# Supplementary Note: Nanobody Changes Against a TetR Family C-Terminal Domain

The target is the TetR family transcriptional regulator C-terminal domain-containing protein from *Laribacter hongkongensis*.

Target sequence: MQALVDNIRQGVQENLAPDHSALQLEMLAEAARNPKVAELLRDADTAARQRLHDLLVSPRTSLTPEQASDLHGALDTLCTLFNGLLIRAVLHPQLDREALVRSIQRAVLGILAPLEGLFQPA

Starting nanobody, numbered sequentially along the chain: DVQLVESGGGVVQPGGSLRLSCVASGYIFGVIAMGWYRQAPGKEREKVAHILPSGRTNYADSAKGRFTISRDESKNTVYLQMNSLRPEDTAAYYCRAFVGTLFPSYWGQGTLVTVSS

Predicted starting complex, target first:
Amino acid sequence: MQALVDNIRQGVQENLAPDHSALQLEMLAEAARNPKVAELLRDADTAARQRLHDLLVSPRTSLTPEQASDLHGALDTLCTLFNGLLIRAVLHPQLDREALVRSIQRAVLGILAPLEGLFQPA
Amino acid sequence: DVQLVESGGGVVQPGGSLRLSCVASGYIFGVIAMGWYRQAPGKEREKVAHILPSGRTNYADSAKGRFTISRDESKNTVYLQMNSLRPEDTAAYYCRAFVGTLFPSYWGQGTLVTVSS
């Protein structure tokens, strides 16, 4: 968890960068029209989600089906928040980045707090 | 981790040409788009061009008509062909790789291009 929390500021800044957000949205639009591009983006997203899972949960941790479902929901929610930044950057290029970083940090901690018992110690 | 190594920079006279190459290695399964950026002395880094998985390209206004980005997927290499070079093209040129939509992209260390009479 600490590694994820430490990287939130950098992640928000990257997703809010105008050239980064514009390119990522362009790729998503291509995926909507091109099944091969959609497959590449799905594969990349799956790999990124697995890396996030592995940062939080030891391979030795055994999860009940309910714990696994809750973790999947939390991870998908985090991905949703970060993907949403792409849209915010295009619509509001002058948004207050520091306020958004603080709010996202609180949201991430709140989403993960019920699952802290599953996480690797820092 | 994705490693990016640029090559092909150098010194060239105005009107000349250079071809930059960027080879991606490491965890490349997630690399879906690549681009070229540049930073002139005292200026901010700016996009030059990018290429999407479909092959669709996009160019900055300063590069249109003179520069061409291309990709060889079999070699995980992206190229920038730079023609009709001008002194204002003098900069460090950086390769960038985009891995999905979730987290930061990767950058190379850069290759220097100098256009001088």
């Amino acid at each position: 968890m600490q590694a994820l929390v430490d990287n939130i500021r950098q992640g928000v800044q990257e997703n809010l960068a105008p050239d980064h957000s514009a390119l990522q949205l362009e790729m998503l639009a291509e995926a909507a029209r091109n099944p091969k591009v959609a497959e590449l983006l799905r594969d990349a997203d799956t790999a990124a989600r697995q890396r996030l899972h592995d940062l939080l949960v030891s391979p030795r941790t055994s999860l009940t089906p309910e714990q696994a479902s809750d973790l999947h929901g939390a991870l998908d929610t985090l991905c949703t928040l970060f993907n949403g930044l792409l849209i915010r950057a295009v619509l509001h290029p002058q948004l207050d980045r520091e306020a958004l970083v603080r709010s996202i940090q609180r949201a991430v901690l709140g989403i993960l707090a019920p699952l802290e018992g599953l996480f690797q110690p820092a | 981790d994705v490693q990016l190594v640029e090559s092909g920079g150098g010194v060239v006279q105005p009107g000349g040409s250079l071809r930059l190459s960027c080879v991606a290695s490491g965890y490349i399964f997630g690399v879906i788009a690549m681009g070229w950026y540049r930073q002139a002395p005292g200026k901010e880094r700016e996009k030059v061009a990018h290429i999407l998985p479909s092959g669709r390209t996009n160019y900055a206004d300063s590069a249109k008509g003179r520069f061409t980005i291309s990709r060889d997927e079999s070699k995980n290499t992206v190229y920038l062909q730079m023609n009709s070079l001008r002194p204002e093209d003098t900069a460090a040129y950086y390769c960038r790789a985009f891995v999905g939509t979730l987290f930061p992209s990767y950058w190379g260390q850069g290759t220097l291009v100098t256009v001088s009479s």

All structures and binding effects described here were computed, not measured.

## L102I

Put simply, L102I was predicted to make this binder stick to the target just as before. L102, in CDR3, lay against the target's A48 and C79; I102 rested on L52 and F82 instead. Elsewhere, the binder's F29 gained contact with A47, and its Y37 with D19. Leucine and isoleucine are similar in size and equally apolar, so one set of greasy contacts probably replaced another at little cost. The starting nanobody remained the working design.

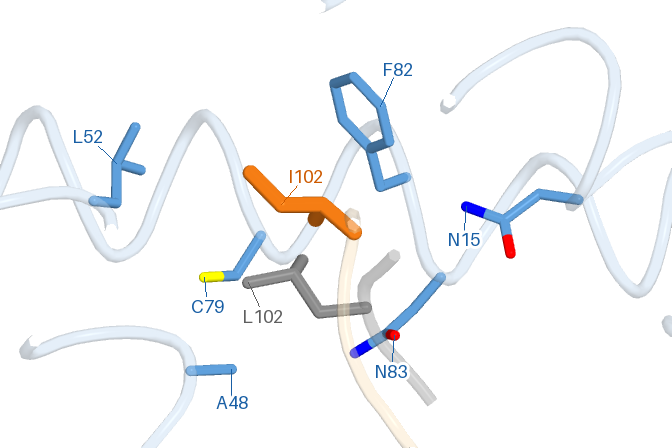
Close-up of L102I, with the old side chain in gray, the new one in orange and the target's N15, A48, L52, C79, F82 and N83 in blue. These views use one predicted model apiece and draw its polar contacts as dashes; the discussion ignores those that don't recur across predictions.

## L52R, P53W and L102E

Outcome of L52R, P53W and L102E together: a large predicted destabilization of the complex with the target. In CDR2, L52 had packed against the target's E26, M27 and E30, while P53 made only light contact with M27, V37 and L40. In CDR3, L102 had covered A48 and C79. None of the three new side chains was placed with confidence. Putting charges where L52 and L102 had made apolar contacts is a likely part of the problem, but this mutant cannot divide the blame among its changes. None was kept.

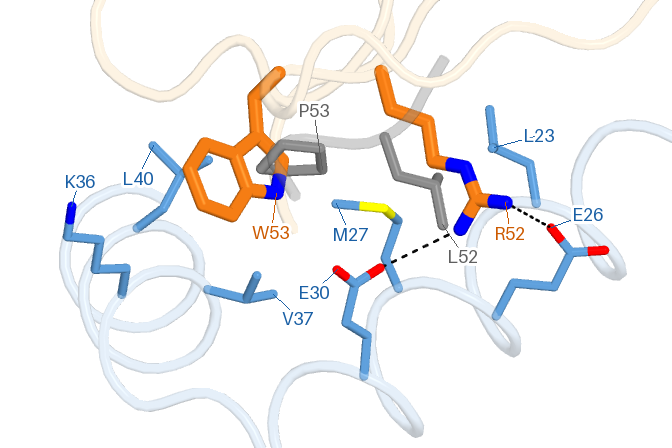
Close-up of L52R and P53W, with the target's L23, E26, M27, E30, K36, V37 and L40.

## P104K

The P104K variant was predicted to lose affinity for the target. P104, near the end of CDR3, had rested on the target's Q10. The model could not settle the position of K104, so no replacement contact can be named. A long, charged lysine may suit this spot less well than compact proline, though the contacts alone do not establish why. P104 stayed in the working design.

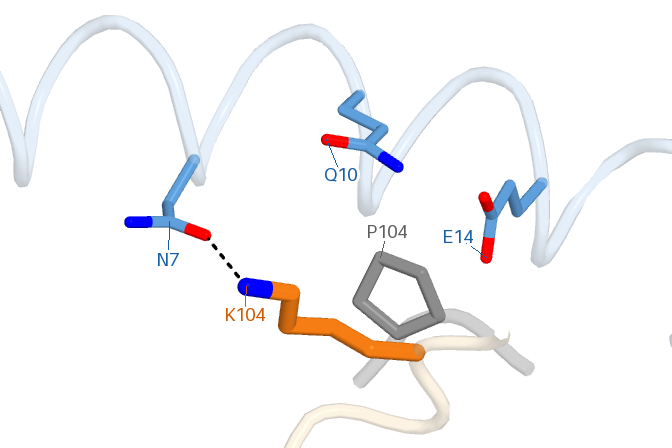
Close-up of P104K, with the target's N7, Q10 and E14.

## F98Q

What the F98Q variant does to binding, relative to the working design, was predicted to be a reduction. F98, in CDR3, had packed against the target's H20 and L23. Q98 still touched both, and its side chain added hydrogen bonds to the side chain and backbone of H20. The binder's L102 also picked up F82. These gains evidently did not compensate in the prediction, perhaps because glutamine lacks the aromatic, apolar surface that phenylalanine offered L23. F98 was retained.

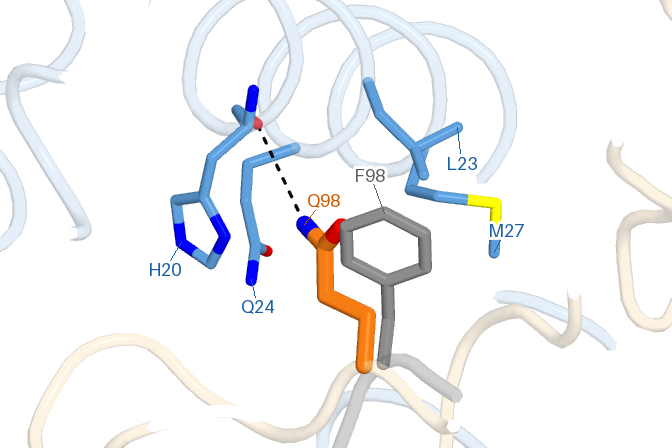
Close-up of F98Q, with the target's H20, L23, Q24 and M27.

## S105H

The binder is altered by S105H, and its grip on the target was predicted to be loosened. S105, at the end of CDR3, had only grazed the target's E14 and H20. H105 had no reliably modelled position. The bulkier histidine may be harder to accommodate than serine, but the contacts do not explain the result directly. The working design kept S105.

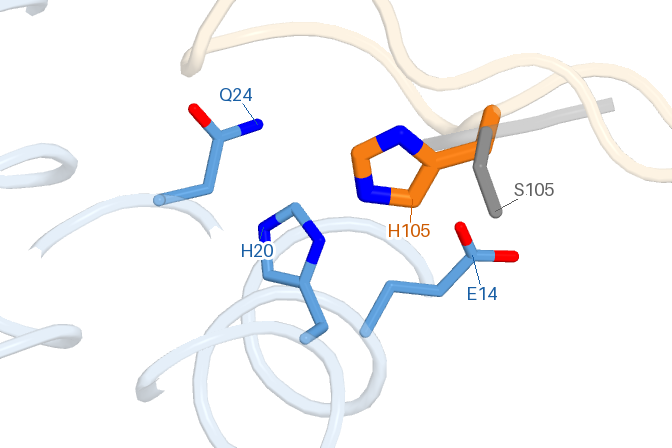
Close-up of S105H, with the target's E14, H20 and Q24.

## F29A

Our model suggested that F29A enhances recognition of the target. F29, in CDR1, had no lasting contact with the target, and A29 came only lightly near L40. Elsewhere, the binder's F103 gained packing against A47, while L52 lost its contact with M27. Removing a large apolar side chain that had no steady partner may have cost little, but these modest shifts do not fully account for the predicted gain. F29A was carried forward into the working design.

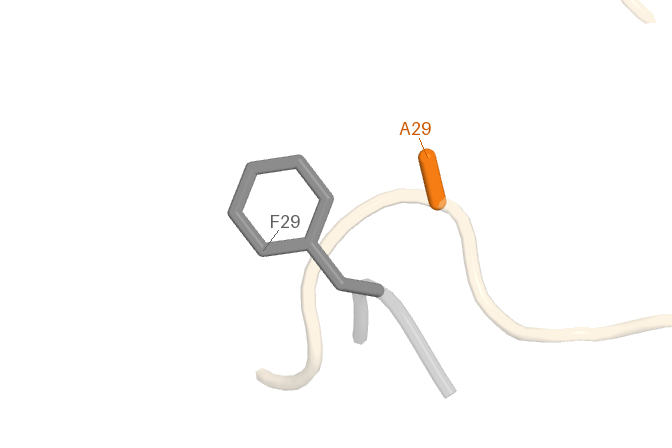
Close-up of F29A, where no target residue is close enough to be drawn.

## R56Y

Put simply, R56Y was predicted to make this binder stick to the target just as before. R56, in CDR2, had formed a salt bridge with the target's E30 but also sat near the like-charged R33. Y56 kept only a slight contact with E26. Attraction to E30 and repulsion from R33 may have partly cancelled, which would explain why losing the charge mattered so little. R56 stayed in place.

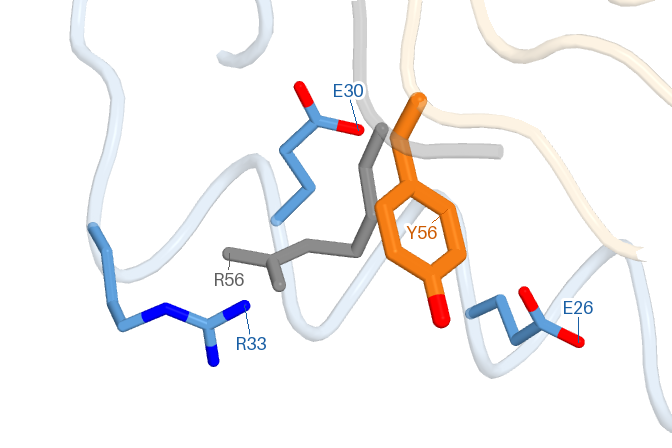
Close-up of R56Y, with the target's E26, E30 and R33.

## L52N, R96N and S105V

Outcome of L52N, R96N and S105V together: a strong predicted destabilization of the complex with the target. In CDR2, L52 had packed against the target's E26 and E30. In CDR3, R96 had held a salt bridge with D19, and the backbone of S105 had hydrogen-bonded to E14. None of the replacements was confidently positioned. Asparagine carries no charge to pair with D19, so losing that salt bridge may have contributed, but the three effects cannot be separated. All three changes were dropped.

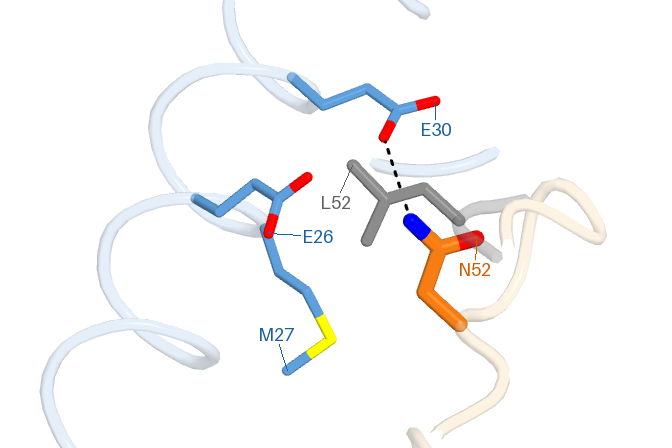
Close-up of L52N, with the target's E26, M27 and E30.

## T101G

The T101G variant was predicted to lose a great deal of affinity for the target. T101, in CDR3, had packed against the target's Q24, L28 and L86 and hydrogen-bonded to N83. G101 only brushed N15 and F82. The whole pose shifted: the binder's L52 and P53 gained M27, and P53 also gained L40, while L52 lost E30, P53 lost V37 and the backbone of G100 lost its hydrogen bond to Q24. Glycine has no side chain with which to replace threonine's contacts, which probably explains much of the loss. T101 remained.

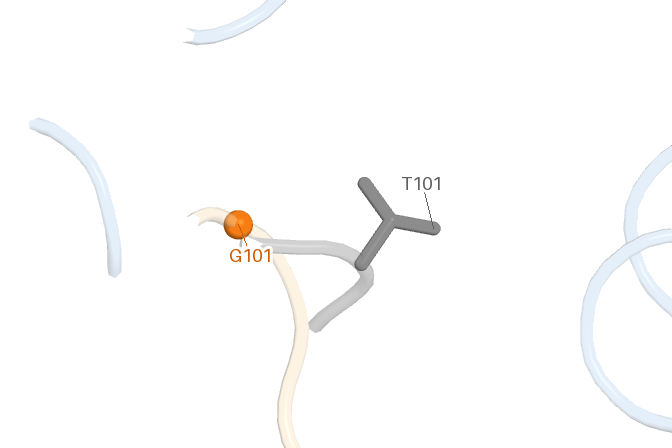
Close-up of T101G, with the old binder laid onto the new pose and no target residue close enough to be drawn.

## L102I, with A29 in Place

What the L102I variant does to binding, relative to the working design, was predicted this time to be a reduction. In CDR3, L102 and I102 both packed against the target's A48 and C79. Around them, the binder's L52 gained M27 and R96 gained a hydrogen bond to H20, while T101 lost L86 and F103 lost A47. Those two lost contacts may matter, but the mixed picture gives no firm explanation. L102 was kept for now.

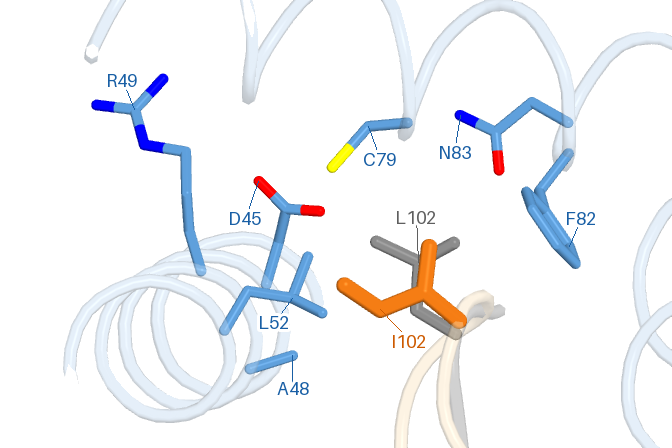
Close-up of L102I, with the target's D45, A48, R49, L52, C79, F82 and N83.

## G100A, L102Y and P104H

The binder is altered by G100A, L102Y and P104H, all in CDR3, and its grip on the target was predicted to be loosened. The backbone of G100 had hydrogen-bonded to the target's Q24; A100 only skimmed A44, D45 and A48. L102 had packed against A48 and C79, whereas Y102 reached D45, A48, C79 and F82 and hydrogen-bonded to D45. P104 had lightly touched E14, and H104 packed against Q10 and E14. The binder's K47 also gained a salt bridge with D19. More contacts did not mean better predicted binding here; the lost bond to Q24 is one possible cost, but no single change can be blamed. None was adopted.

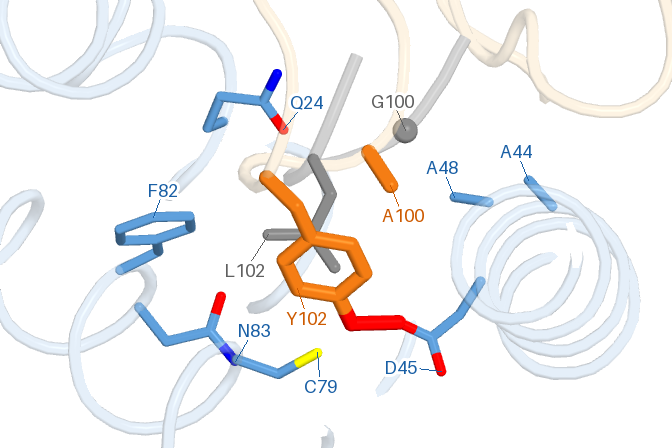
Close-up of L102Y and G100A, with the target's Q24, A44, D45, A48, C79, F82 and N83.

## S105N

Our model suggested that S105N severely hinders recognition of the target. In CDR3, the backbone of S105 had hydrogen-bonded to the target's E14; N105 bonded to H20 instead. Farther away, the binder's D1 lost its salt bridge with R51 and F98 lost its packing on H20, while the backbone of T101 gained a hydrogen bond to N15. The missing D1 salt bridge and E14 bond plausibly outweighed the new polar contacts. S105 was retained.

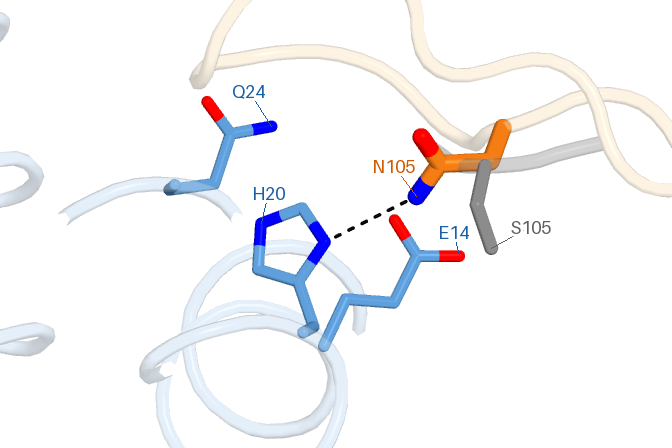
Close-up of S105N, with the target's E14, H20 and Q24.

## G30M, G100R and L102I

Put simply, G30M, G100R and L102I together were predicted to make this binder stick to the target more tightly. G30, in CDR1, had made no steady contact; M30 packed against the target's A47, A48 and R51. In CDR3, G100 had offered a backbone hydrogen bond to Q24, while R100 hydrogen-bonded to Q24 and N83, packed against A44 and D45, and formed a salt bridge with D45. I102 exchanged A48 and C79 for L52, L78 and F82 as the pose shifted. Arginine's charge suits acidic D45, a plausible source of benefit. L102I had not helped alone, but the shares of the three changes remain unresolved. All three entered the working design.

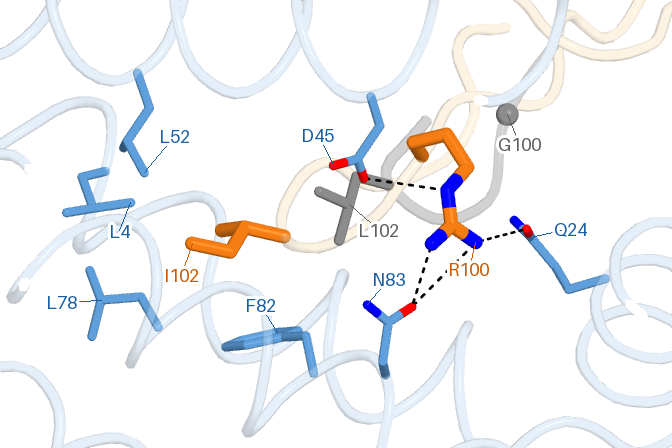
Close-up of G100R and L102I, with the target's L4, Q24, D45, L52, L78, F82 and N83.

## A33L

Outcome of A33L: the complex with the target was predicted to be unchanged. A33, in CDR1, had packed against the target's L23. The larger L33 covered both L23 and M27, but the binder's L52 lost its own contact with L23. The added apolar contact may simply have offset the lost one. A33 stayed.

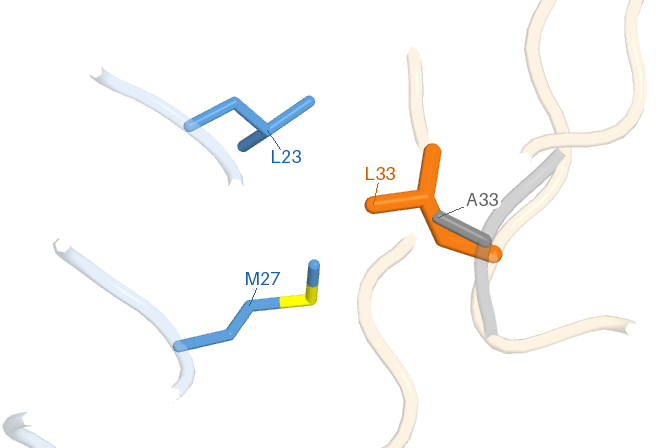
Close-up of A33L, with the target's L23 and M27.

## T101H

The T101H variant was predicted to keep the affinity of the working design. In CDR3, both T101 and H101 made a backbone hydrogen bond to the target's N15, hydrogen-bonded to D45 and packed against C79; H101 also packed against D45. Elsewhere, the binder's S54 gained a hydrogen bond to E30, while R96 lost its salt bridge with D19 and R100 its packing on D45. Histidine can hydrogen-bond as threonine does, which fits the small effect. T101 was kept.

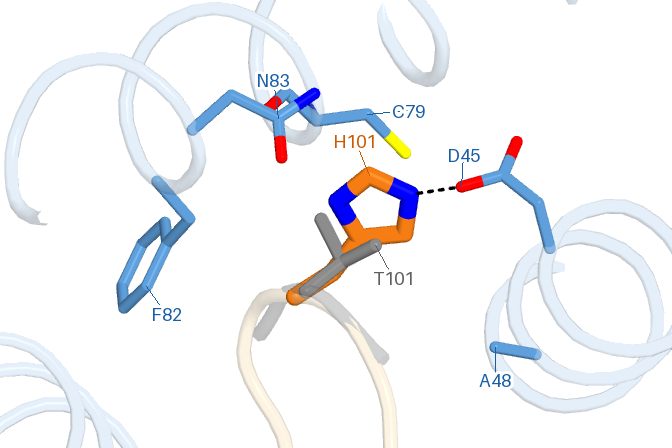
Close-up of T101H, with the target's D45, A48, C79, F82 and N83.

## I32L

What the I32L variant does to binding, relative to the working design, was predicted to be an improvement. I32, in CDR1, had packed against the target's M27 and L41; L32 kept both and added A44. The binder's Y27 gained packing on A47 and a side-chain hydrogen bond to its backbone, and S54 gained a hydrogen bond to E30. R100 lost its bond to Q24. The wider apolar contact of L32 probably helped, alongside the gains nearby. I32L was carried forward.

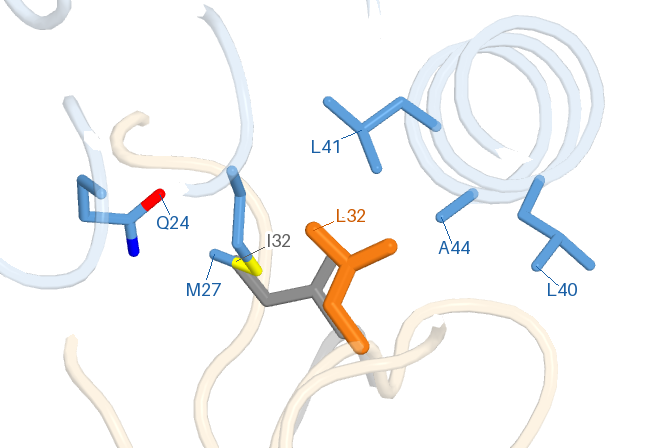
Close-up of I32L, with the target's Q24, M27, L40, L41 and A44.

## A33I

The binder is altered by A33I, and its grip on the target was predicted to be loosened. A33, in CDR1, had lightly touched the target's L23 and M27, and I33 packed fully against both. Yet the binder's Y27 lost A47, Y37 lost its hydrogen bond to D19, and L52 lost E26. The local apolar gain probably did not cover those losses. A33 remained.

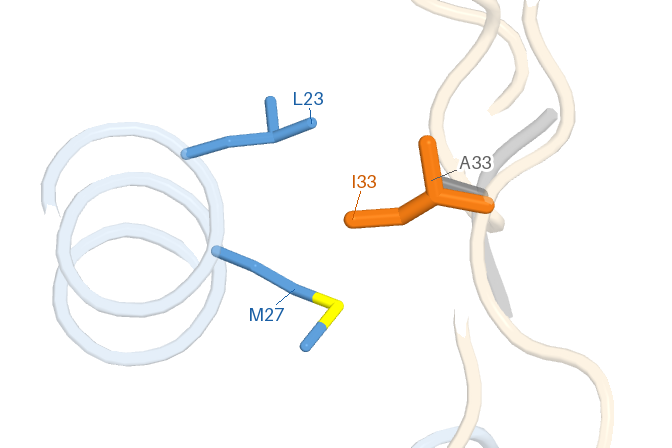
Close-up of A33I, with the target's L23 and M27.

## L32I, A33I and P53I

Our model suggested that L32I, A33I and P53I together do not affect recognition of the target. In CDR1, L32 had packed against the target's M27, L41 and A44, but I32 now met only Q24; I33 packed against L23 and M27. In CDR2, P53 had rested on M27 and L40, and I53 on L40 and L41. The binder's Y27 exchanged its A47 contacts for a hydrogen bond to R51, R100 regained Q24, and Y37 lost D19. Gains and losses may have balanced, though no single contribution can be isolated. None of these changes was kept.

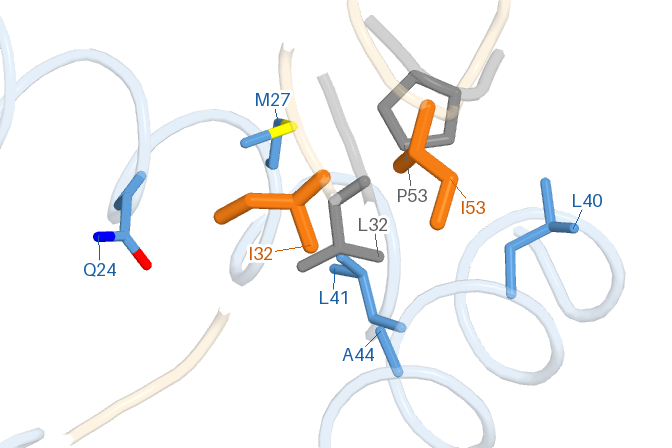
Close-up of L32I and P53I, with the target's Q24, M27, L40, L41 and A44.

## The Overall Best Design

The best design was the I32L mutant, which carries F29A, G30M, I32L, G100R and L102I. It was predicted to bind far better than the starting nanobody.

Final sequence: DVQLVESGGGVVQPGGSLRLSCVASGYIAMVLAMGWYRQAPGKEREKVAHILPSGRTNYADSAKGRFTISRDESKNTVYLQMNSLRPEDTAAYYCRAFVRTIFPSYWGQGTLVTVSS

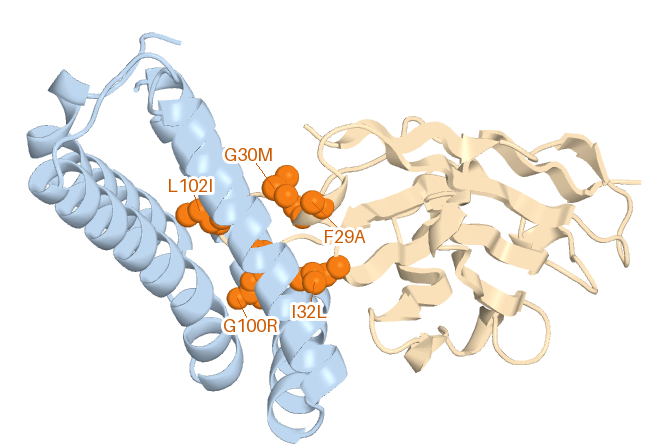
The whole final complex, with the target in pale blue, the binder in pale orange and the side chains that differ from the start shown as orange spheres.

## What This Target Wants from a Binder

The predictions favor an apolar CDR1 and CDR2 surface over the target's L23, M27, L40, L41 and A44. Leucine suits binder position 32, and L52 is best left apolar, although its polar replacements were tested only in groups. Position 33 is better kept small: leucine brought no gain, and isoleucine alone was worse. Alanine is favored at 29. Methionine at 30 can cover A47, A48 and R51, but its benefit was seen only in combination.

In CDR3, the predictions favor aromatic F98 against H20 and L23, and a side chain at 101 that can hydrogen-bond; threonine and histidine served equally, while glycine was very costly. Position 102 calls for an apolar residue facing A48, L52, C79 and F82, with the choice between leucine and isoleucine depending on its surroundings. Arginine at 100 can pair with D45, though its own share of the gain is unproven. P104 and S105 are best left alone, since every replacement tried, singly or in a group, came out worse.

Charge needs a partner. R96 faces E14 and D19 and merits keeping, although it was never tested alone, whereas the R56 salt bridge with E30 appears dispensable. The main things to avoid are charged groups in the apolar patches, loss of the side chain at 101, and bulk that gains a local contact while disturbing its neighbors.